The target is a LuxR C-terminal-related transcriptional regulator from Sutterellaceae.

Target sequence: MNLYSQLTEHQKKVVSLVAKGLTCSIIGERLGKSRRTIERHRGNVLRILRVDTPEELNNILAQISNGS

Starting nanobody, numbered sequentially along the chain: QVQLQESGGGLVQAGGSLRLSCAASGRTISDYSMGWFRQAPGKEREFVAAISGYSGRTKYVDSVKGRFTISRDNSKNTVYLEMNSLKPEDTAVYYCGARESFGYSYDDWSGVEYWGQGTQVTVSS

Co-folded model of the target and the binder:
Amino acid sequence: MNLYSQLTEHQKKVVSLVAKGLTCSIIGERLGKSRRTIERHRGNVLRILRVDTPEELNNILAQISNGS
Amino acid sequence: QVQLQESGGGLVQAGGSLRLSCAASGRTISDYSMGWFRQAPGKEREFVAAISGYSGRTKYVDSVKGRFTISRDNSKNTVYLEMNSLKPEDTAVYYCGARESFGYSYDDWSGVEYWGQGTQVTVSS
């Protein structure tokens, strides 16, 4: 299953920063967007990935990395 | 912030059905895991059912599996608990609760941020 491939390049950037533990405020500073905008983008990405917890996110990203 | 209002409770005979609603306002519930809890007189509030914010995964306490169904309707910002084959032991005040989906494990309901006022369900024999 490769729901990650359905993400846009922007969404991949957001999810990588989320997985590193950055707050939405800090991600917003990096990407020139407000915290609320990043919160909305993160929610959209998590819905695409069907991920509810940081643990699940890290597991998915680790599987993609190891399976390359 | 999120405000939750339950409705749909009432008196029903054993074997009957009820559908509870939990209408949210203030913010969309799409980033929240939503749960139903119940409290009988003299007992502690217990978990009944949950639906996660992003995956839509559901979980139920064993005593209600096959009889209760949790669902959500994003267009109405509302969560439902459809209760079938009701038993007298289901009698309780039912509460909906919301916690942020991301940042907690599935089983961790200690972080419920918002509670509704509760709706009484009474199942007579």

All structures and binding effects described here are computed, not measured.

How does F102W alter the interaction with the target? It is predicted to enhance it. Phe102, in the binder's CDR3, lies against the target's Val18, Leu46, Thr53, Pro54 and Leu57. Tryptophan keeps these contacts and adds Arg42 and Asp52, while the binder's Gly103 gains a backbone-to-backbone hydrogen bond with Asp52. The larger ring probably covers this mostly hydrophobic patch more fully. This variant becomes the template, the design on which further edits are made.

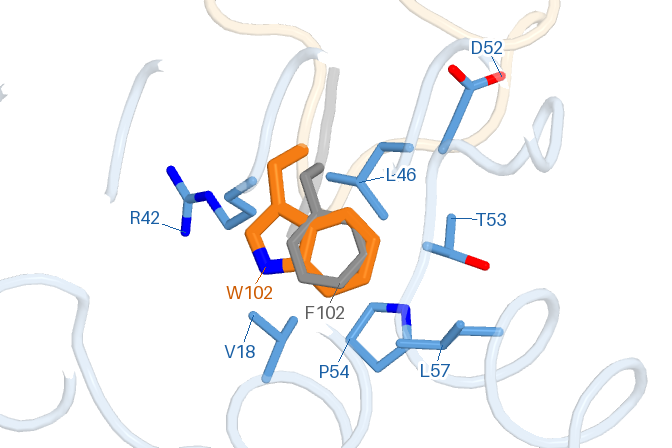
F102W beside target Val18, Leu46, Pro54 and Leu57, with the old side chain gray, the new one orange and target residues blue. Only one of the repeated predictions is pictured each time, with dashes for its possible hydrogen bonds; the text goes by what most predictions agree on, which may be fewer bonds.

Is binding worse or better with G103S/Y104Q/Y106R? Better, by prediction. In CDR3, Tyr106 only grazes the target's Asp52, whereas arginine forms salt bridges with both Asp52 and Glu56. Ser103 preserves the backbone bond, and Gln104 remains peripheral. The binder's Ser52 and Arg57 lose bonds to Asp52. Pairing a positive charge with two acids plausibly explains the gain, though no edit is tested alone. All three carry forward.

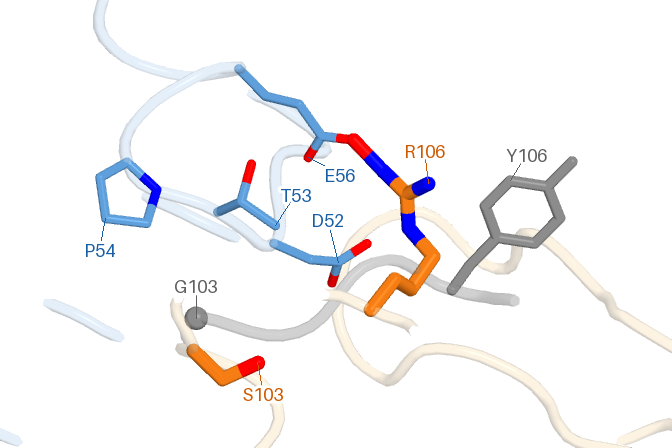
G103S and Y106R near target Asp52, Thr53, Pro54 and Glu56.

Is Y54D/W102Y/Q104T a tighter or a looser binder than the template? It is predicted to be far looser, with no reliable docked arrangement. In the template, CDR2's Tyr54 rests on the target's Gly43, Leu46, Arg47, Val51 and Asp52, and its backbone bonds to Asp52. Aspartate would replace that ring with a negative charge near an acid, while Trp102 also shrinks. Either change could be costly.

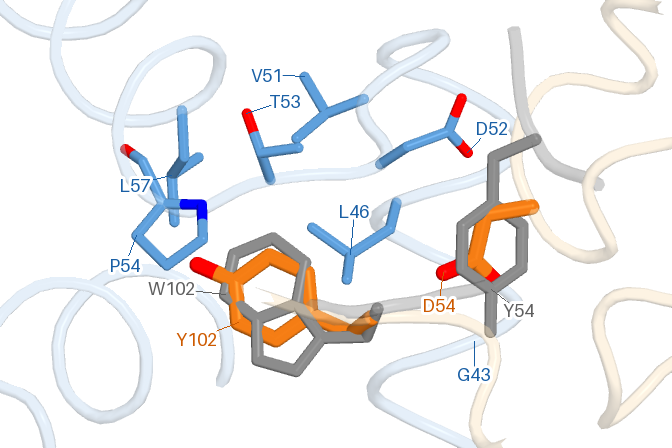
W102Y and Y54D with target Gly43, Leu46, Asp52, Pro54 and Leu57.

What does S101N/W102F/Q104L do to the interaction? It greatly diminishes it in the model. Asn101 loses the hydrogen bond that CDR3's Ser101 makes to target Asp52, Phe102 no longer reaches target Arg42 or Leu57, and Leu104 stays marginal. The binder's Ser52 and Arg57 regain their bonds to Asp52, without rescuing the variant. The loss fits the earlier preference for tryptophan, but the blame may be shared.

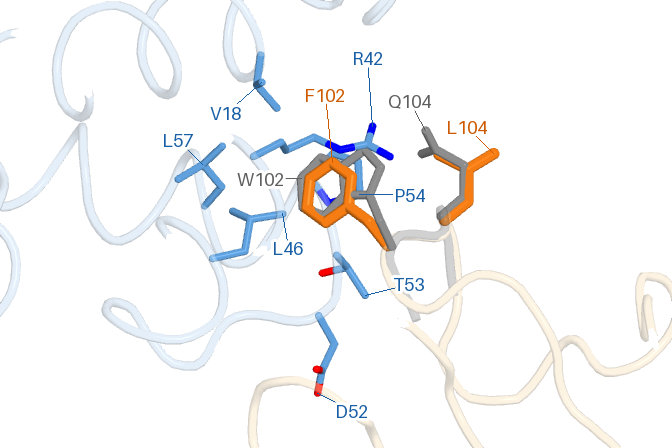
W102F and Q104L with target Val18, Arg42, Leu46, Pro54 and Leu57.

Does Y54P make binding worse or better? Much worse, as computed. Proline retains most of the tyrosine's packing partners but loses target Gly43 and, lacking an amide hydrogen, cannot donate a backbone hydrogen bond. The bond from this position to target Asp52 disappears, as do those from the binder's Ser101 and Ser103. New salt bridges, binder Arg57 to Asp52 and binder Glu100 to target Arg42, do not compensate.

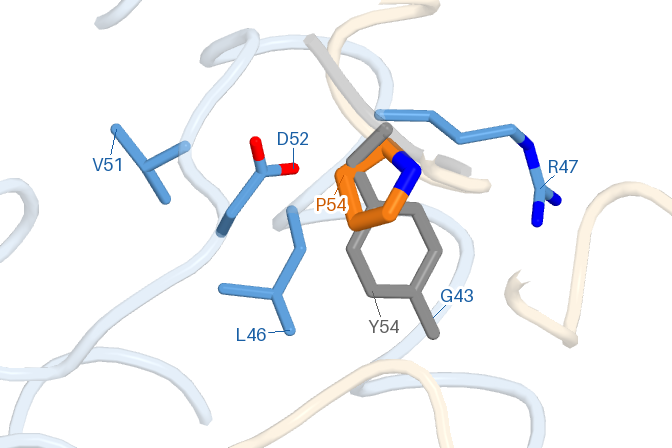
Y54P against target Gly43, Leu46, Arg47, Val51 and Asp52.

Is the S30N variant tighter or looser? Neither; its predicted affinity about matches the template's. Ser30, in CDR1, now only brushes the target's Arg47, and asparagine makes a backbone hydrogen bond to it. That bond seems to add little, perhaps because it competes with water. The template stays.

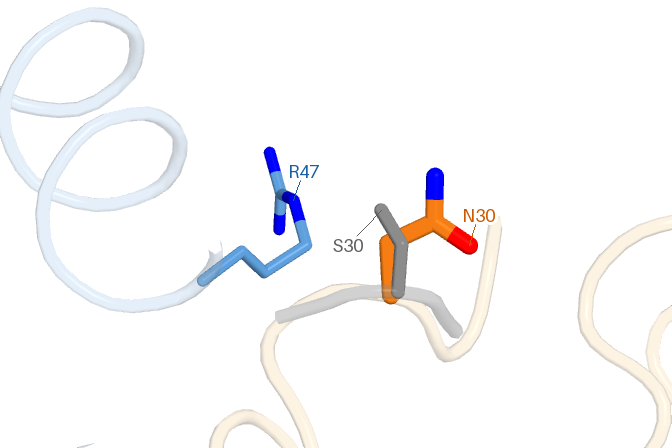
S30N next to target Arg47.

How does S105N affect the interaction? It leaves the modelled interaction essentially unaltered. CDR3's Ser105 skims the target's Thr53, and asparagine has no lasting contact, so there is apparently little to lose here. The edit is not kept.

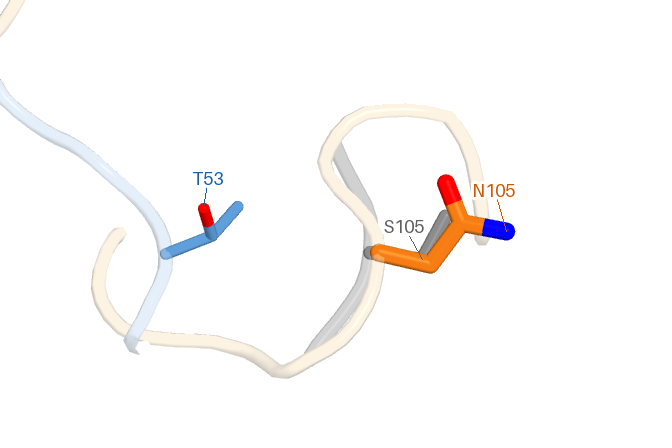
S105N near target Thr53.

Is binding worse or better with G53N/Y54W/S101A? The prediction is far worse, and the complex cannot be placed with confidence. The binder's Gly53 lies at the fringe of target Asp52, where a side chain might crowd the loop. Tryptophan may fit poorly in Tyr54's place, and alanine removes Ser101's hydrogen-bonding hydroxyl. These possibilities cannot be separated.

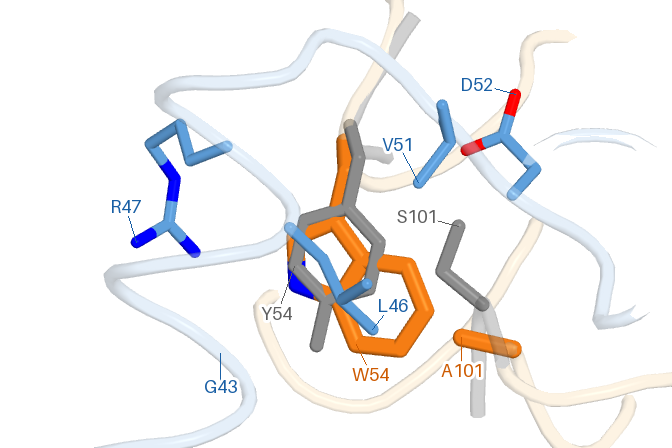
Y54W and S101A with target Gly43, Leu46, Arg47, Val51 and Asp52.

Relative to the template, is S30N/E100D/S101G tighter or looser? Tighter, the model predicts. Asn30 again bonds through the backbone to target Arg47, Asp100 gives up a faint contact with target Arg42, and Gly101 loses serine's hydrogen bond to target Asp52. Elsewhere, the binder's Ser52 recovers its bond to Asp52 and Tyr54 leaves target Val51.

The contacts do not clearly explain the gain. Since S30N alone changes little, the CDR3 edits probably contribute, perhaps by letting the loop settle differently. This variant is the new template.

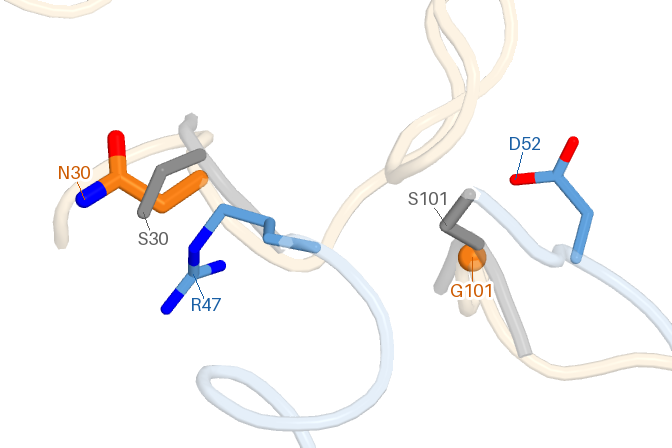
S30N and S101G with target Arg47 and Asp52.

How does S52R/Y54R/Q104A change the interaction? It is expected to diminish it sharply, and no dependable complex emerges. The binder loses Ser52's hydroxyl, which bonds to target Asp52, along with Tyr54's ring and most of the Gln104 side chain, which now rests on target Pro54. Arginine might seem suited to an acid, but two long cations may be hard to fit beside the target's Arg47 and Arg50.

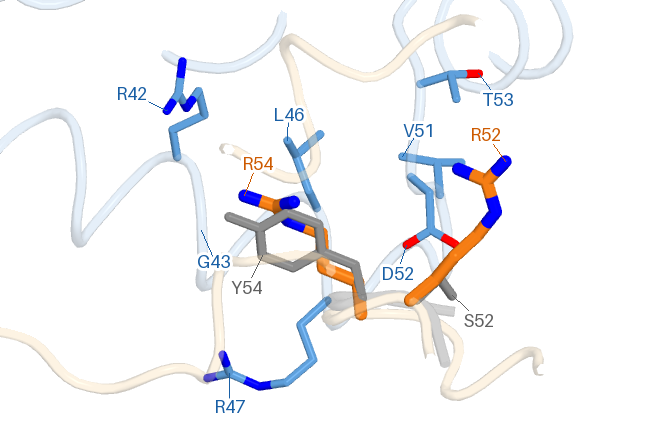
Y54R and S52R with target Arg42, Leu46, Arg47 and Asp52.

Is binding worse or better with G101E/S103T/S105G? Far worse, by prediction. Glu101 presses a negative charge against the target's Asp52, Thr103 loses the backbone bond to that residue, and Gly105 remains peripheral. The binder's Gln104 also lifts off target Pro54, although Arg57 gains a salt bridge with Asp52. Repulsion and a disturbed CDR3 backbone are both likely costs.

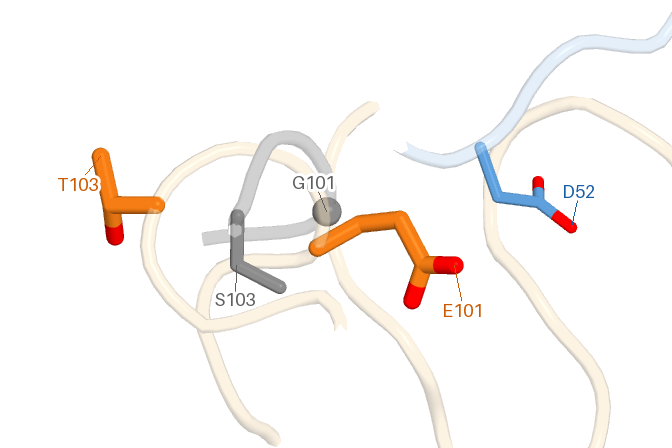
G101E and S103T beside target Asp52.

Does N30S/G53R/Y54N bind more tightly or more loosely? Much more loosely in the model, which finds no convincing placement. Position 30 returns to the serine that served earlier templates, so suspicion falls on CDR2. There, arginine adds bulk near target Asp52, and the small, polar asparagine is unlikely to cover target Gly43 and Leu46 as tyrosine does.

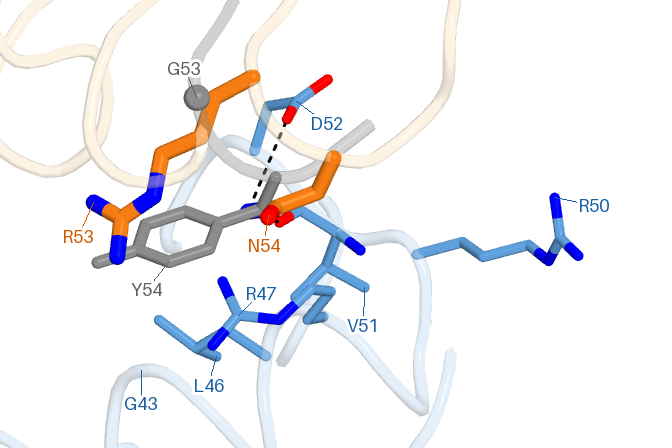
Y54N and G53R with target Gly43, Leu46, Arg47, Arg50 and Asp52.

What happens to the interaction with R57N/G101N/S105G? It is predicted to weaken greatly. In CDR2, Asn57 cannot replace arginine's salt bridge with target Glu56. Asn101 touches and hydrogen-bonds to target Asp52, but the binder's Ser103 loses its backbone bond there. Gly105 makes no lasting contact, and binder Tyr54 regains target Val51. The added contacts appear to be worth less than those lost.

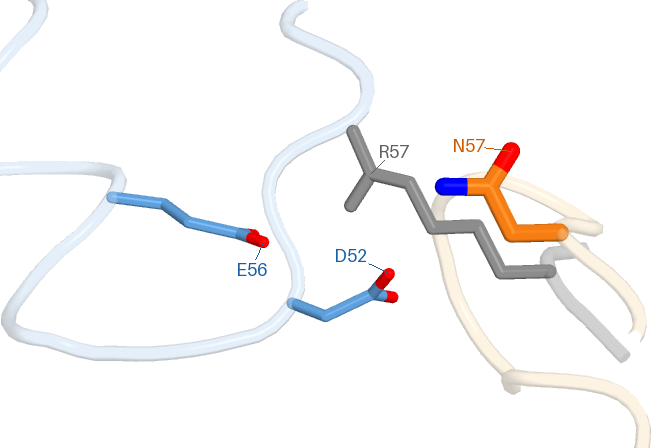
R57N near target Asp52 and Glu56.

Is binding worse or better with Y54R alone? Much worse, as modelled. Arginine keeps the backbone bond to target Asp52 and still lies against Leu46 and Arg47, but stops packing against Gly43 and Asp52. The binder's Asn30, Trp102 and Gln104 also lose contacts, with target Arg47, Arg42 and Pro54 respectively. So the backbone bond is not enough: the site seems to need a flat, uncharged ring that helps seat the other loops.

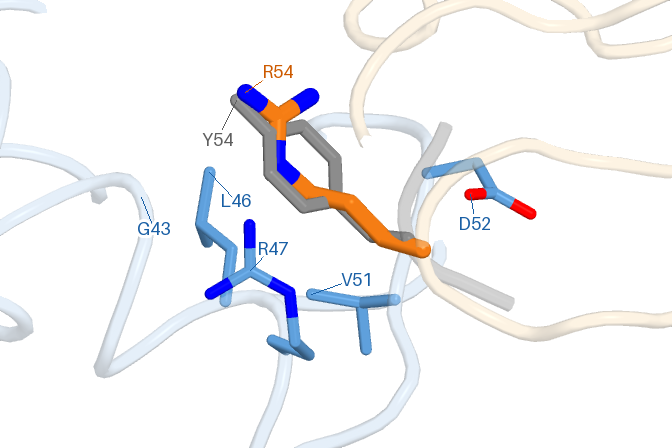
Y54R against target Gly43, Leu46, Arg47, Val51 and Asp52.

Is W102F/Q104T/R106W tighter or looser than the template? Looser, by prediction. Phe102 falls short of target Leu57, Thr104 only grazes Pro54, and Trp106 forfeits arginine's salt bridges to Asp52 and Glu56. The binder's Arg57 picks up Asp52, but reduced packing and lost charge pairing probably outweigh that.

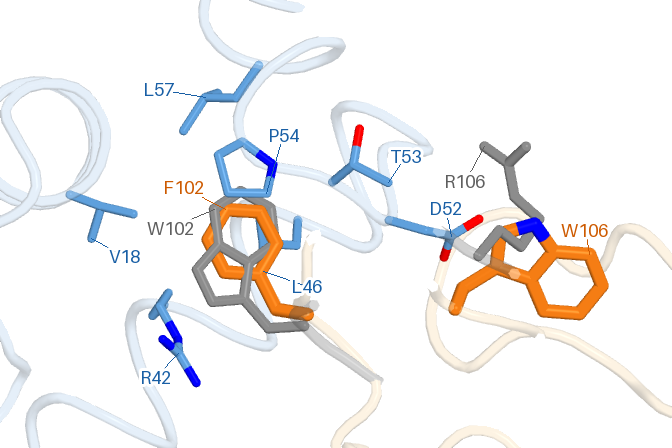
W102F and R106W with target Val18, Leu46, Asp52, Glu56 and Leu57.

How does Y54F alter the interaction? The computed interaction is about the same. Phenylalanine packs against the same target residues, Gly43, Leu46, Arg47 and Asp52, and keeps the backbone bond. This suggests that the ring does the work and the hydroxyl is dispensable. The template keeps its tyrosine.

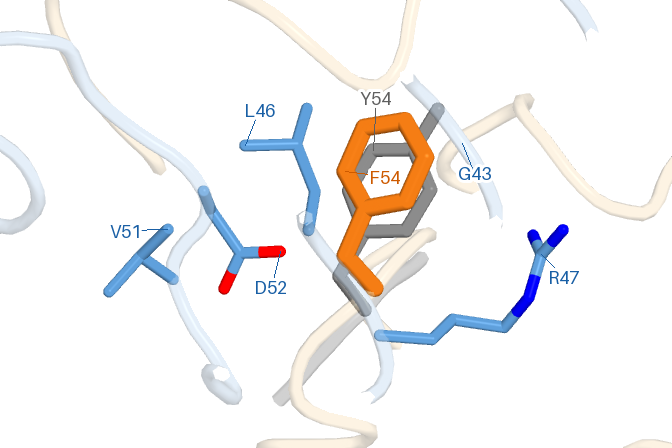
Y54F against target Gly43, Leu46, Arg47, Val51 and Asp52.

Is binding worse or better with S55T/G101N/S105G? Worse, the model predicts. CDR2's Ser55 rests on target Arg50 and bonds to Asp52 through both backbone and side chain. Threonine adds packing on Val51 and Asp52 but loses the backbone bond. Asn101 bonds to Asp52, and Gly105 loses its faint contact.

The binder's Tyr54, Ser103 and Arg106 all lose bonds to Asp52, while its Arg57 and Asp100 gain salt bridges with target Asp52 and Arg42. Extra bulk around Asp52 may be unsettling the network.

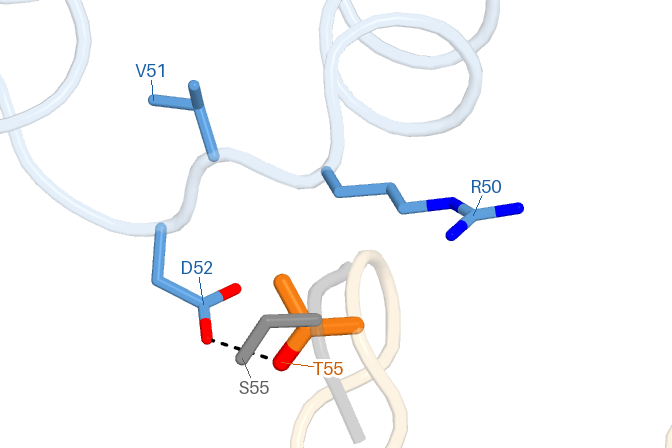
S55T with target Arg50, Val51 and Asp52.

The best design carries S30N/E100D/S101G/F102W/G103S/Y104Q/Y106R. It is predicted to bind far better than the starting nanobody, with a confidently modelled interface.

Final sequence: QVQLQESGGGLVQAGGSLRLSCAASGRTINDYSMGWFRQAPGKEREFVAAISGYSGRTKYVDSVKGRFTISRDNSKNTVYLEMNSLKPEDTAVYYCGARDGWSQSRDDWSGVEYWGQGTQVTVSS

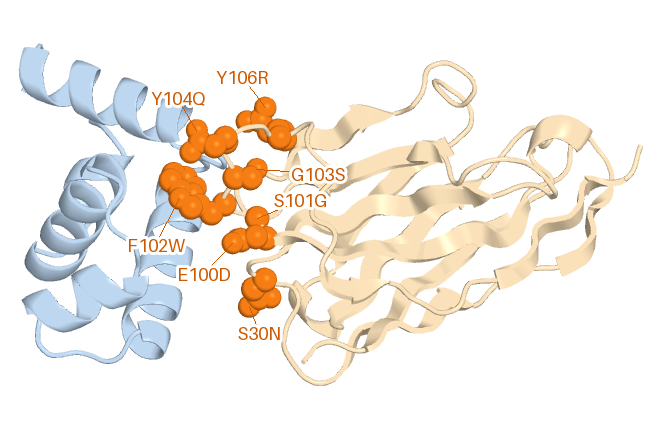
The final complex, with the target pale blue, the binder pale orange and side chains that differ from the start as orange spheres.

What, then, does this target want from a binder? The predictions favor two aromatic anchors. One is tryptophan at binder position 102, spread over the target patch around Val18, Leu46, Pro54 and Leu57. The other is tyrosine or phenylalanine at 54, lying on target Gly43, Leu46 and Arg47.

They also favor a polar network around the target's loop residue Asp52, built from binder serines at 52 and 55 and the backbone at 54, 55 and 103. Binder arginines at 57 and 106 pair with target Glu56, the latter also with Asp52, and binder Asp31 pairs with target Arg47. Binder positions 30 and 105 accept either serine or asparagine.

The predictions argue against proline or arginine at 54. Less certainly, because these edits come in groups, they argue against side chains at 53, anything larger than serine at 101, an acid beside target Asp52, and replacing either arginine. A new hydrogen bond or salt bridge seems a poor trade when it disturbs the rings or the backbone bonds.